Mutations in a nanobody against a phage gp6-like head-tail connector protein

The target is the phage gp6-like head-tail connector protein from Erysipelotrichales.

Target sequence: MDNMAKLTILKNNLQMLNNTNDEYLDSLLEQAESLMKREGIQNDETMDYHMAQIDYAAFLFRKRANLEAPFPDHLRWELNNLLFSQKAR

Starting nanobody, numbered sequentially along the chain: EVQLVESGGRLVRTGGSLRLSCAASGRVSSDYIMGWFRQAPGKEREVVAAISLSDGSTWHADFVKGRFTISRDNAKNTVYLQMNSLKPEDTAVYYCAAILGFGFGGGPDYWGQGTQVTVSS

Co-folded model of the target and the binder:
């Protein structure tokens, strides 16, 4: 999935209709990949990886407005599934 | 340090059922994902099912969906794999594993010794 496709899905997730935050959202996608890599999740170019990256970037965006926001259950499941599945390989 | 001991593997007939257990001891906390891998002779190791110790969420591989169920004992660091409708292709060594969940770093993974499941025709 290319970066434009990721940005499009992320903006839909956040219900953004304009391009005002595009540069910032791109930086959150990069931050999400870096954070996932630090925890041992490699970019294997799967749809599951890309969707988790997008959901993580969305969480990072929302957490900016609410530092007490809990880590979403669905996101934790996605990331744990990736982590466990990649250990098989 | 974490130690994992699998048990329950044995010979069963096609269509039969079996429950595997994995007892974890040592510095096990709710930060771990525990689950099952399997490896048949001449094949690559594959994930069967996993459970997060933090929130109890579960995941099952598509090839076992509806037949195998992972669960945990809420009072112990023990994880179970209930295996129903067994097929000869389920024949493998089943390994328990414990891996730190996301957000807790890339600490060492722990693996059990494996338990043999054999499904006869």
């Amino acid at each position: 999935m290319d970066n434009m496709a990721k940005l499009t899905i992320l903006k839909n997730n956040l219900q953004m209709l304009n391009n005002t935050n595009d540069e910032y959202l791109d930086s959150l996608l990069e931050q999400a990949e870096s954070l996932m890599k630090r925890e041992g999740i490699q970019n294997d170019e799967t749809m599951d990886y890309h969707m988790a990256q997008i959901d993580y970037a969305a969480f990072l965006f929302r957490k900016r407005a609410n530092l007490e926001a809990p880590f979403p259950d669905h996101l934790r499941w996605e990331l744990n599934n990736l982590l466990f599945s990649q250990k098989a390989r | 340090e974490v130690q994992l001991v699998e048990s329950g593997g044995r010979l069963v007939r096609t269509g039969g059922s079996l429950r595997l257990s994995c007892a974890a001891s040592g510095r096990v906390s709710s930060d771990y994902i525990m689950g099952w891998f399997r490896q048949a002779p001449g094949k690559e190791r594959e994930v069967v099912a996993a459970i997060s110790l933090s929130d109890g969420s579960t995941w099952h591989a598509d090839f076992v969906k509806g037949r195998f169920t992972i669960s945990r004992d809420n009072a112990k660091n023990t994880v179970y794999l209930q295996m129903n409708s067994l097929k000869p292709e389920d024949t493998a060594v089943y390994y328990c594993a414990a891996i730190l969940g996301f957000g807790f770093g890339g600490g060492p993974d722990y693996w059990g010794q494996g338990t043999q499941v054999t499904v006869s025709s």

All structures and binding outcomes described here are computational estimates, and none has been measured.

The first design is Ala97Trp + Phe102Asn, both in the binder's CDR3. In the starting nanobody, which serves as the reference, Ala97 rests against target Phe84. Phe102 sits among target Met36, Glu39, Ile41, Tyr56 and Leu79, and its backbone hydrogen bonds to target Asn80. Predicted affinity decreases sharply, and no reliable complex is modelled. Tryptophan may be too large for its site, or asparagine too polar for a mostly hydrophobic pocket, but the two effects cannot be separated.

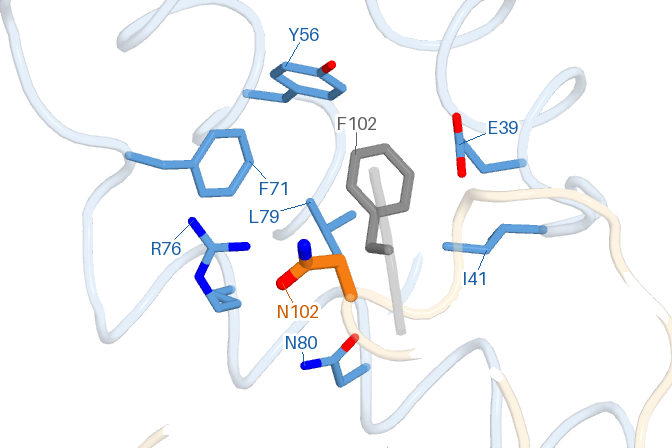
Phe102Asn overlaid on the reference pose near target Glu39, Ile41, Tyr56 and Leu79, with the old side chain gray, the new one orange and target residues blue. In every panel, a dashed line is a polar contact in that particular model; the description keeps to bonds found in a majority of the models.

Trp59His + Phe102Lys pairs another residue at position 102 with a change in CDR2, where Trp59 lies against target Trp77 and Asn81 and hydrogen bonds to the latter. The calculation strongly disfavors this design and gives no dependable binding geometry. Burying a charged lysine would probably be costly, and histidine offers less surface than tryptophan, so either could be responsible.

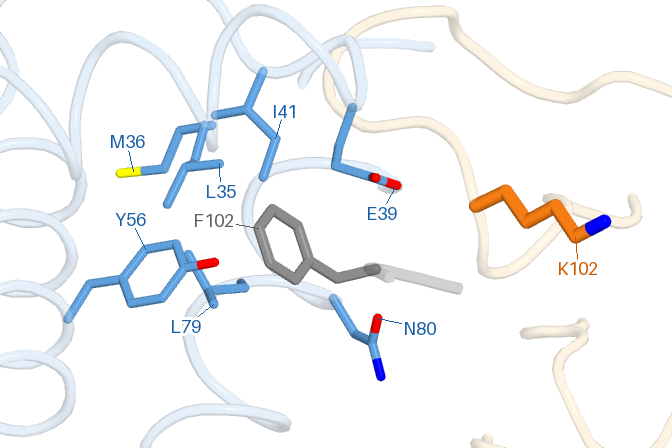
Phe102Lys overlaid on the reference pose, with target Met36, Glu39, Ile41, Tyr56 and Leu79.

Met34Tyr changes a CDR1 residue that only grazes target Phe84. It is expected to reduce affinity, and the binder's placement becomes uncertain. This position usually points into the nanobody core, so tyrosine may disturb the support beneath the binding loops.

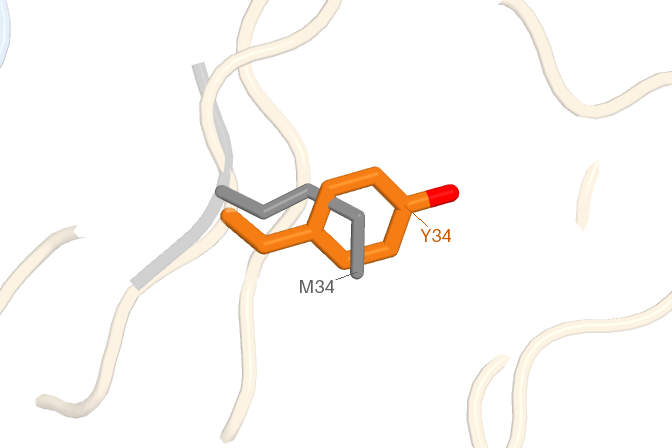
Met34Tyr, with no target residue near enough to be drawn.

Ile33Leu + Ala97Leu alters two binder residues that meet target Phe84, with Ile33 in CDR1 also touching target Asn80. Predicted affinity increases greatly, and this design becomes the reference. Leu33 keeps the same partners, while Leu97 reaches target Lys87 as well as Phe84. Leucine plausibly fills space that alanine leaves empty beside the aromatic ring and the lysine's carbon chain, although neither mutation is tested alone.

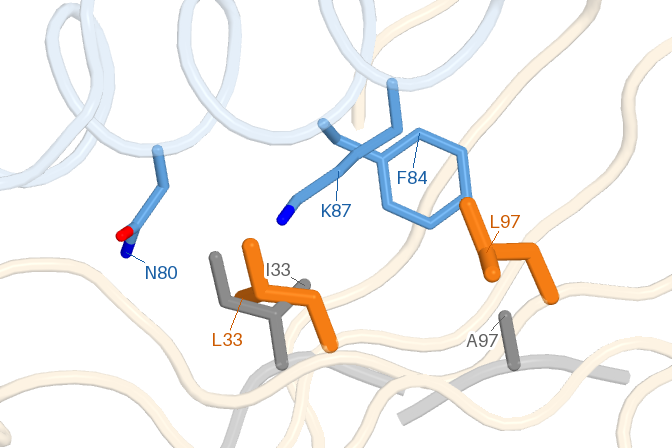
Ile33Leu + Ala97Leu with target Asn80, Phe84 and Lys87.

Gly101Leu adds a side chain to a CDR3 glycine in faint contact with target Asn80 and Leu83. The mutation is expected to reduce affinity substantially. Leu101 merely brushes Asn80, and contacts shift elsewhere. Binder Leu33 and Trp111 pick up target Trp77 and Ala88, respectively, while binder Ala50 leaves target Phe84 and binder Thr58 loses its backbone hydrogen bond to target Trp77. The loop may need glycine's small size or flexibility to seat properly.

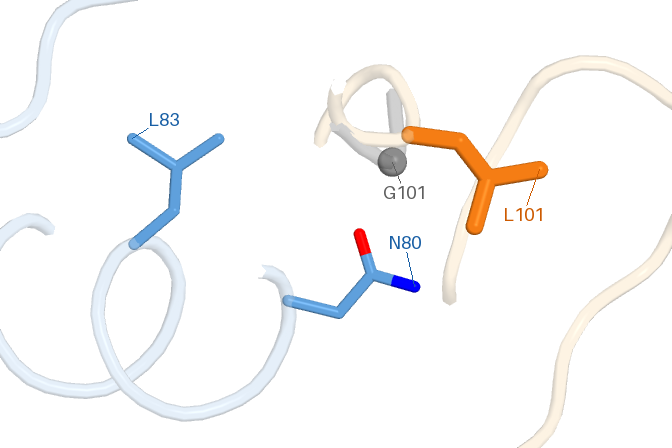
Gly101Leu beside target Asn80 and Leu83.

Leu97Arg + Ile99Asp replaces two CDR3 residues that lie against target Phe84 and Lys87, with Ile99 also meeting target Leu83. Predicted affinity falls steeply, and the model finds no convincing bound arrangement. Charged groups are probably ill suited to this nonpolar patch, where they would have to shed water, and arginine could also repel target Lys87.

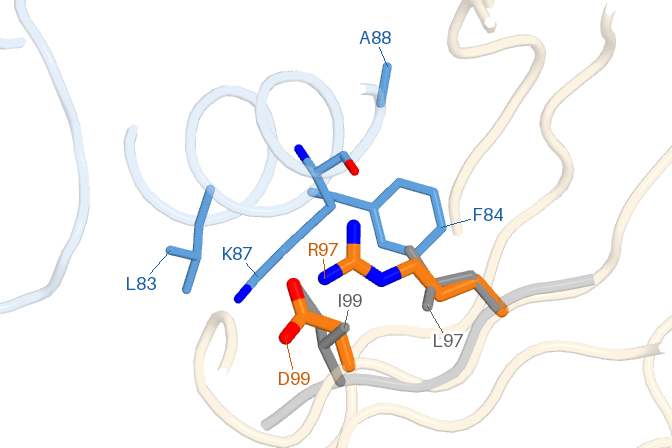
Leu97Arg + Ile99Asp overlaid on the reference pose, with target Leu83, Phe84, Lys87 and Ala88.

Gly103Arg changes a CDR3 residue whose backbone hydrogen bonds to target Glu39. Predicted affinity is essentially unchanged, so the reference stays. Arg103 loses that bond and only skims target Glu39 and Phe71, forming no salt bridge, while binder Phe102 gains contact with Phe71. The gains and losses may roughly cancel.

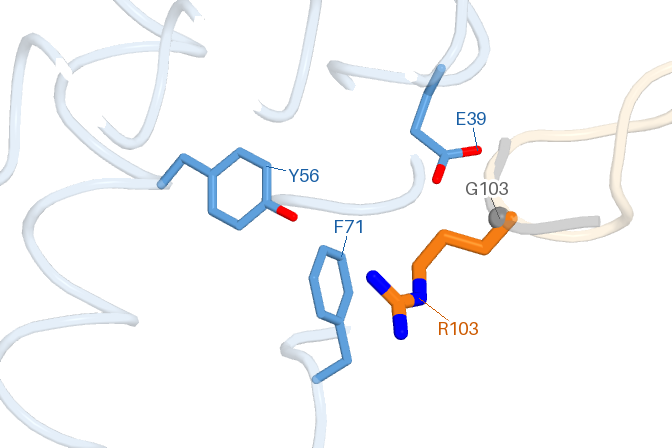
Gly103Arg with target Glu39, Tyr56 and Phe71.

Gly101Ser + Gly105Asp replaces two CDR3 glycines. In the reference, Gly101 lightly touches target Asn80 and Leu83, and Gly105 lightly touches target Glu39. The pair is disfavored by the calculation. Ser101 keeps the same marginal contacts, and Asp105 has no persistent partner. An acid near target Glu39 may be repelled, and losing either glycine could restrict the loop.

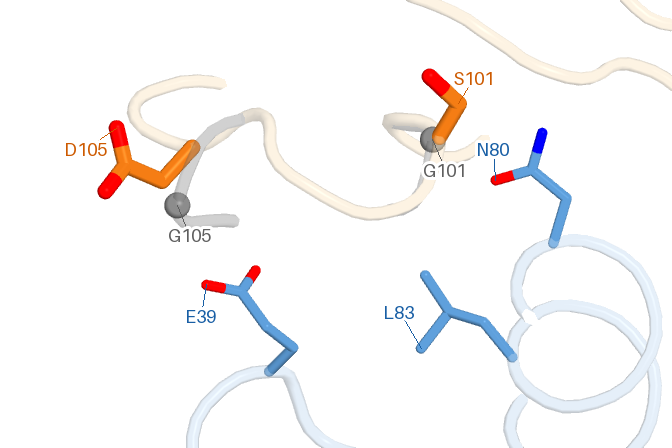
Gly101Ser + Gly105Asp with target Glu39, Asn80 and Leu83.

Met34Gln puts a polar side chain of similar length in place of the methionine at the fringe of target Phe84. Predicted affinity decreases. Gln34 retains the faint contact, but the backbone hydrogen bond from binder Thr58 to target Trp77 disappears. As with tyrosine here, an indirect effect through the nanobody's own packing seems likely.

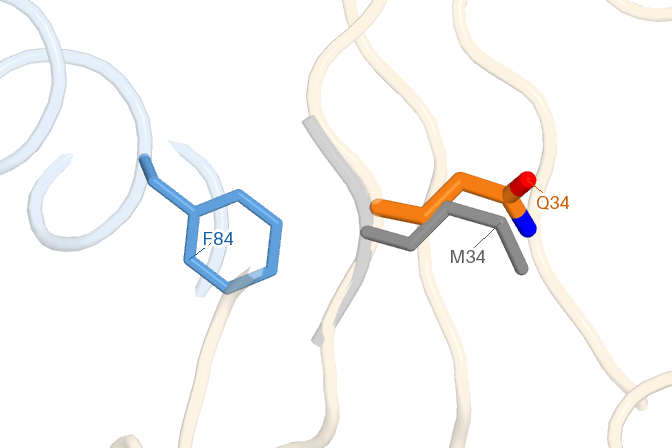
Met34Gln near target Phe84.

Leu33Tyr places an aromatic ring where leucine nestles against target Asn80 and Phe84. This is expected to reduce affinity. Tyr33 keeps both partners, adds target Trp77 and hydrogen bonds to target Asn81, but binder Thr58 loses its bond to Trp77. The larger ring may displace neighboring CDR2, and its extra contacts do not translate into a better prediction.

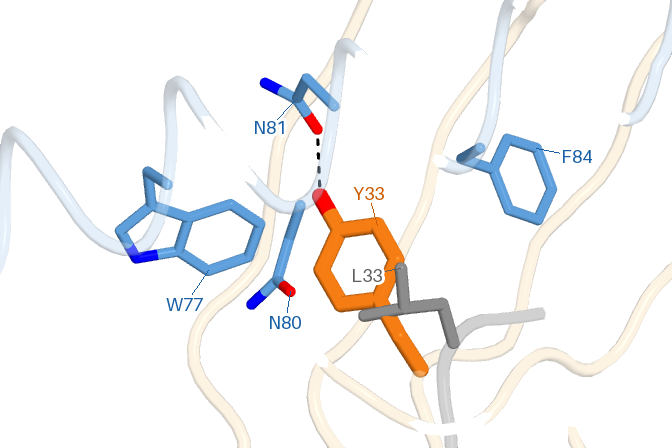
Leu33Tyr among target Trp77, Asn80, Asn81 and Phe84.

Gly103Thr returns to the glycine that bonds through its backbone to target Glu39. It is strongly disfavored by the calculation. Thr103 loses the bond and makes only glancing contact with target Glu39, Phe71 and Arg76. Arginine loses the same bond at no predicted cost, so that alone does not explain the result. Threonine branches close to the backbone and may fit the loop's conformation less well.

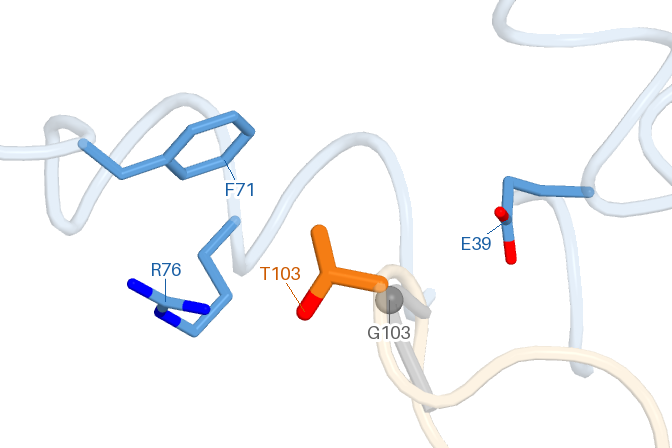
Gly103Thr with target Glu39, Phe71 and Arg76.

Gly101Tyr introduces a ring at the glycine bordering target Asn80 and Leu83. Predicted affinity decreases greatly, and the binder can no longer be placed with confidence. Taken with the leucine and serine designs, this suggests that position 101 has little tolerance for a side chain.

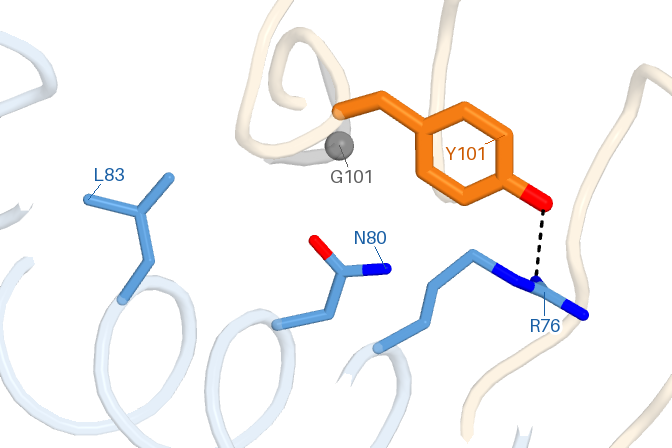
Gly101Tyr with target Arg76, Asn80 and Leu83.

Leu33Asn swaps the leucine against target Asn80 and Phe84 for a polar residue of similar size. A large loss of affinity is predicted. Asn33 hydrogen bonds to Asn80 and still touches Phe84, and binder Ala50 and Phe102 gain target Trp77 and Phe71, respectively. However, binder Thr58 loses its bond to target Trp77, and binder Leu97 parts from target Lys87. The new hydrogen bond probably cannot repay the loss of nonpolar surface beside Phe84.

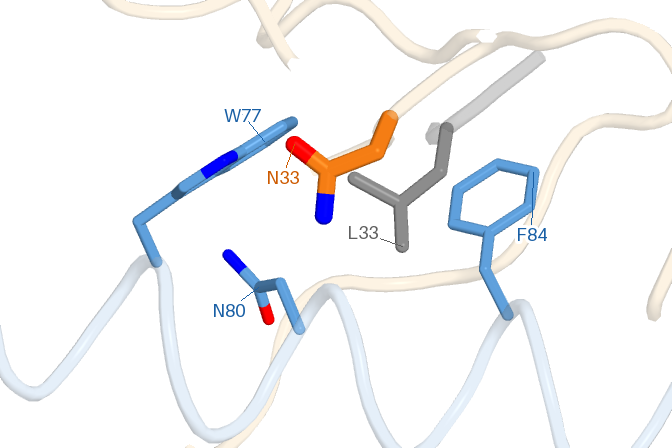
Leu33Asn with target Trp77, Asn80 and Phe84.

Thr58Arg changes the CDR2 residue whose backbone hydrogen bonds to target Trp77. It is expected to enhance affinity and is carried forward in the new reference. Arg58 makes the same backbone bond and gains no partner, so the contacts do not explain the improvement.

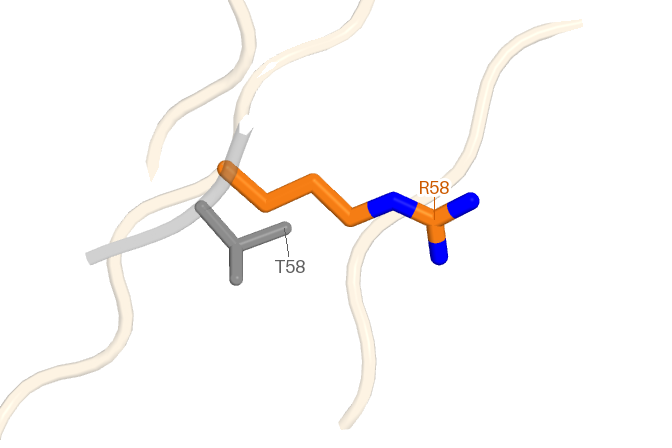
Thr58Arg, with no target residue close enough to appear.

Ser57Tyr enlarges the adjacent CDR2 residue, which just reaches target Trp77. The calculation favors it, and it joins the reference. Tyr57 lies against Trp77, and binder Asp55 gains a hydrogen bond to the same residue. In exchange, binder Arg58 and Trp59 lose their hydrogen bonds to Trp77, and Trp59 no longer rests against it. The broad tyrosine ring likely suits the target's indole well enough to make this rearrangement worthwhile.

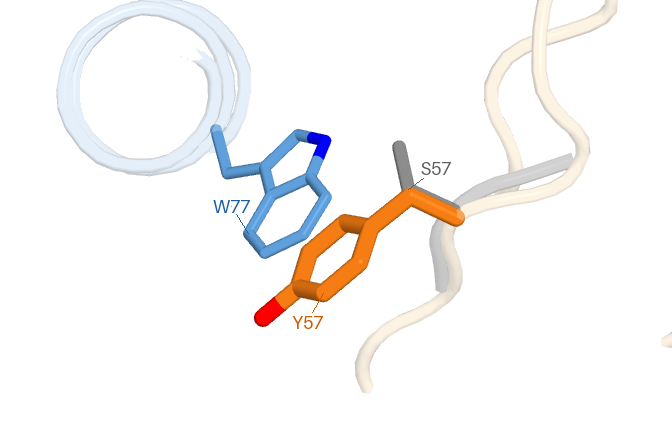
Ser57Tyr beside target Trp77.

Asp55Phe replaces the CDR2 aspartate that now hydrogen bonds to target Trp77. Predicted affinity decreases. Phe55 finds no lasting contact with the target, so the mutation appears to give up a polar interaction without adding any packing.

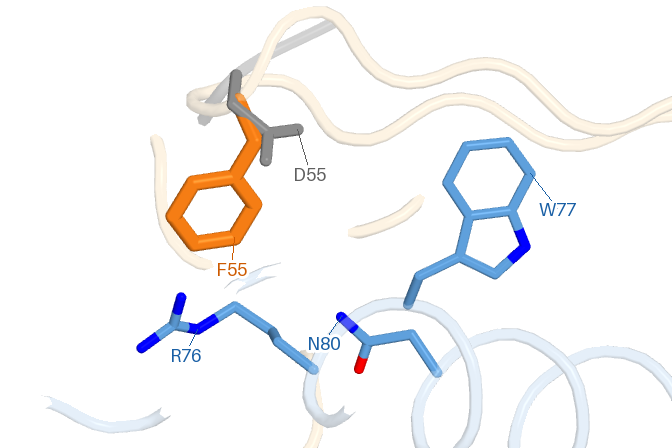
Asp55Phe with target Arg76, Trp77 and Asn80.

Phe102Val + Gly105Ala shrinks the residue in the pocket formed by target Met36, Glu39, Ile41, Tyr56 and Leu79. It also adds a methyl group at Gly105, whose backbone bonds to target Glu39 in the current reference. The design is expected to reduce affinity. Val102 touches target Glu39, Leu79 and Asn80 and keeps the backbone bond to Asn80, but no longer reaches Met36, Ile41 or Tyr56. Ala105 has no stable contact, and binder Trp111 loses touch with target Lys87. An underfilled pocket, the lost Glu39 bond, or both may account for the decrease.

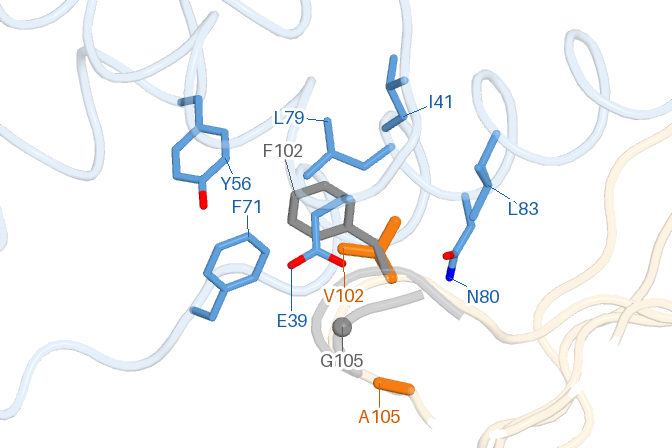
Phe102Val + Gly105Ala with target Glu39, Ile41, Tyr56, Leu79 and Asn80.

Phe102Ile changes the same pocket residue on its own. The calculation shows no clear preference, and the reference keeps phenylalanine. Ile102 also gives up target Met36, Ile41 and Tyr56, but it lies against target Glu39, Phe71, Arg76, Leu79 and Asn80 and preserves the backbone bond. A sizable aliphatic group can apparently compensate by using a different part of the site.

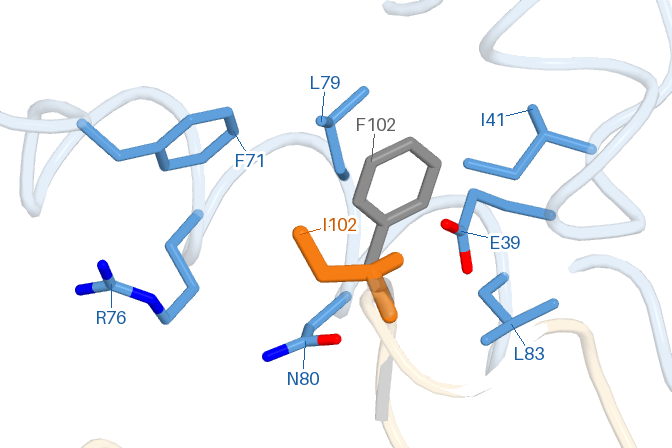
Phe102Ile with target Glu39, Phe71, Arg76, Leu79 and Asn80.

Phe104His alters a CDR3 residue in slight contact with target Glu39. Predicted affinity stays about level, and the mutation is not kept. His104 is just as peripheral, which suggests that neither ring contributes much to the interface.

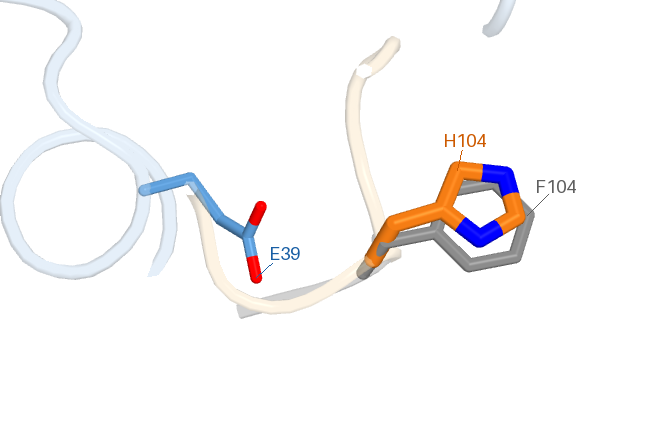
Phe104His near target Glu39.

The best design overall is Ile33Leu + Ser57Tyr + Thr58Arg + Ala97Leu. Its predicted affinity is much higher than that of the starting nanobody, and its interface is modelled with confidence.

Final sequence: EVQLVESGGRLVRTGGSLRLSCAASGRVSSDYLMGWFRQAPGKEREVVAAISLSDGYRWHADFVKGRFTISRDNAKNTVYLQMNSLKPEDTAVYYCLAILGFGFGGGPDYWGQGTQVTVSS

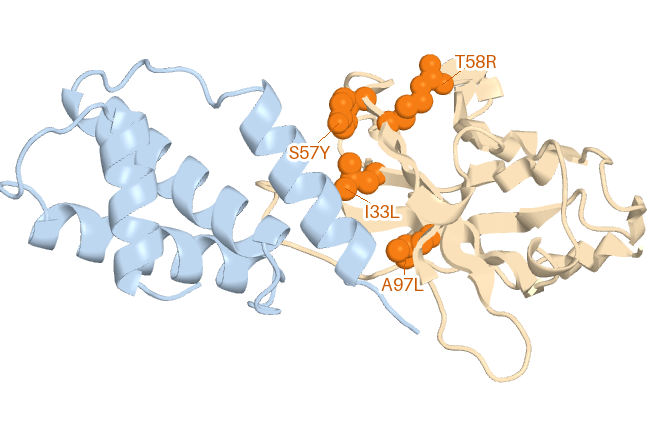
The whole final complex, with the target pale blue, the binder pale orange and the side chains that differ from the start as orange spheres.

The predictions favor a binder that surrounds target Phe84 with nonpolar side chains. Binder Leu33, Phe37, Val47, Ala50, Trp59, Leu97 and Ile99 provide them, with Trp59 also hydrogen bonding to target Asn81. Leucines at 33 and 97, introduced together, give the largest predicted gain. Next to this patch, target Lys87 is held by nonpolar contacts and a salt bridge with binder Asp109.

At the pocket around target Leu79, the predictions favor a substantial hydrophobic residue at binder position 102, either phenylalanine or isoleucine, with its backbone bonded to target Asn80. The surrounding glycines at 101, 103 and 105 are best retained, although arginine is tolerated at 103, as is histidine at 104. At target Trp77, the favored arrangement has binder Tyr57 for packing and Asp55 for a hydrogen bond, with Arg58 alongside.

The calculations argue against tyrosine or asparagine at binder position 33, replacing Met34, adding a side chain at 101, threonine at 103 and phenylalanine at 55. Designs with charged residues at 97 and 99, or a polar or charged residue at 102, are also strongly disfavored, although that evidence comes only from paired mutations.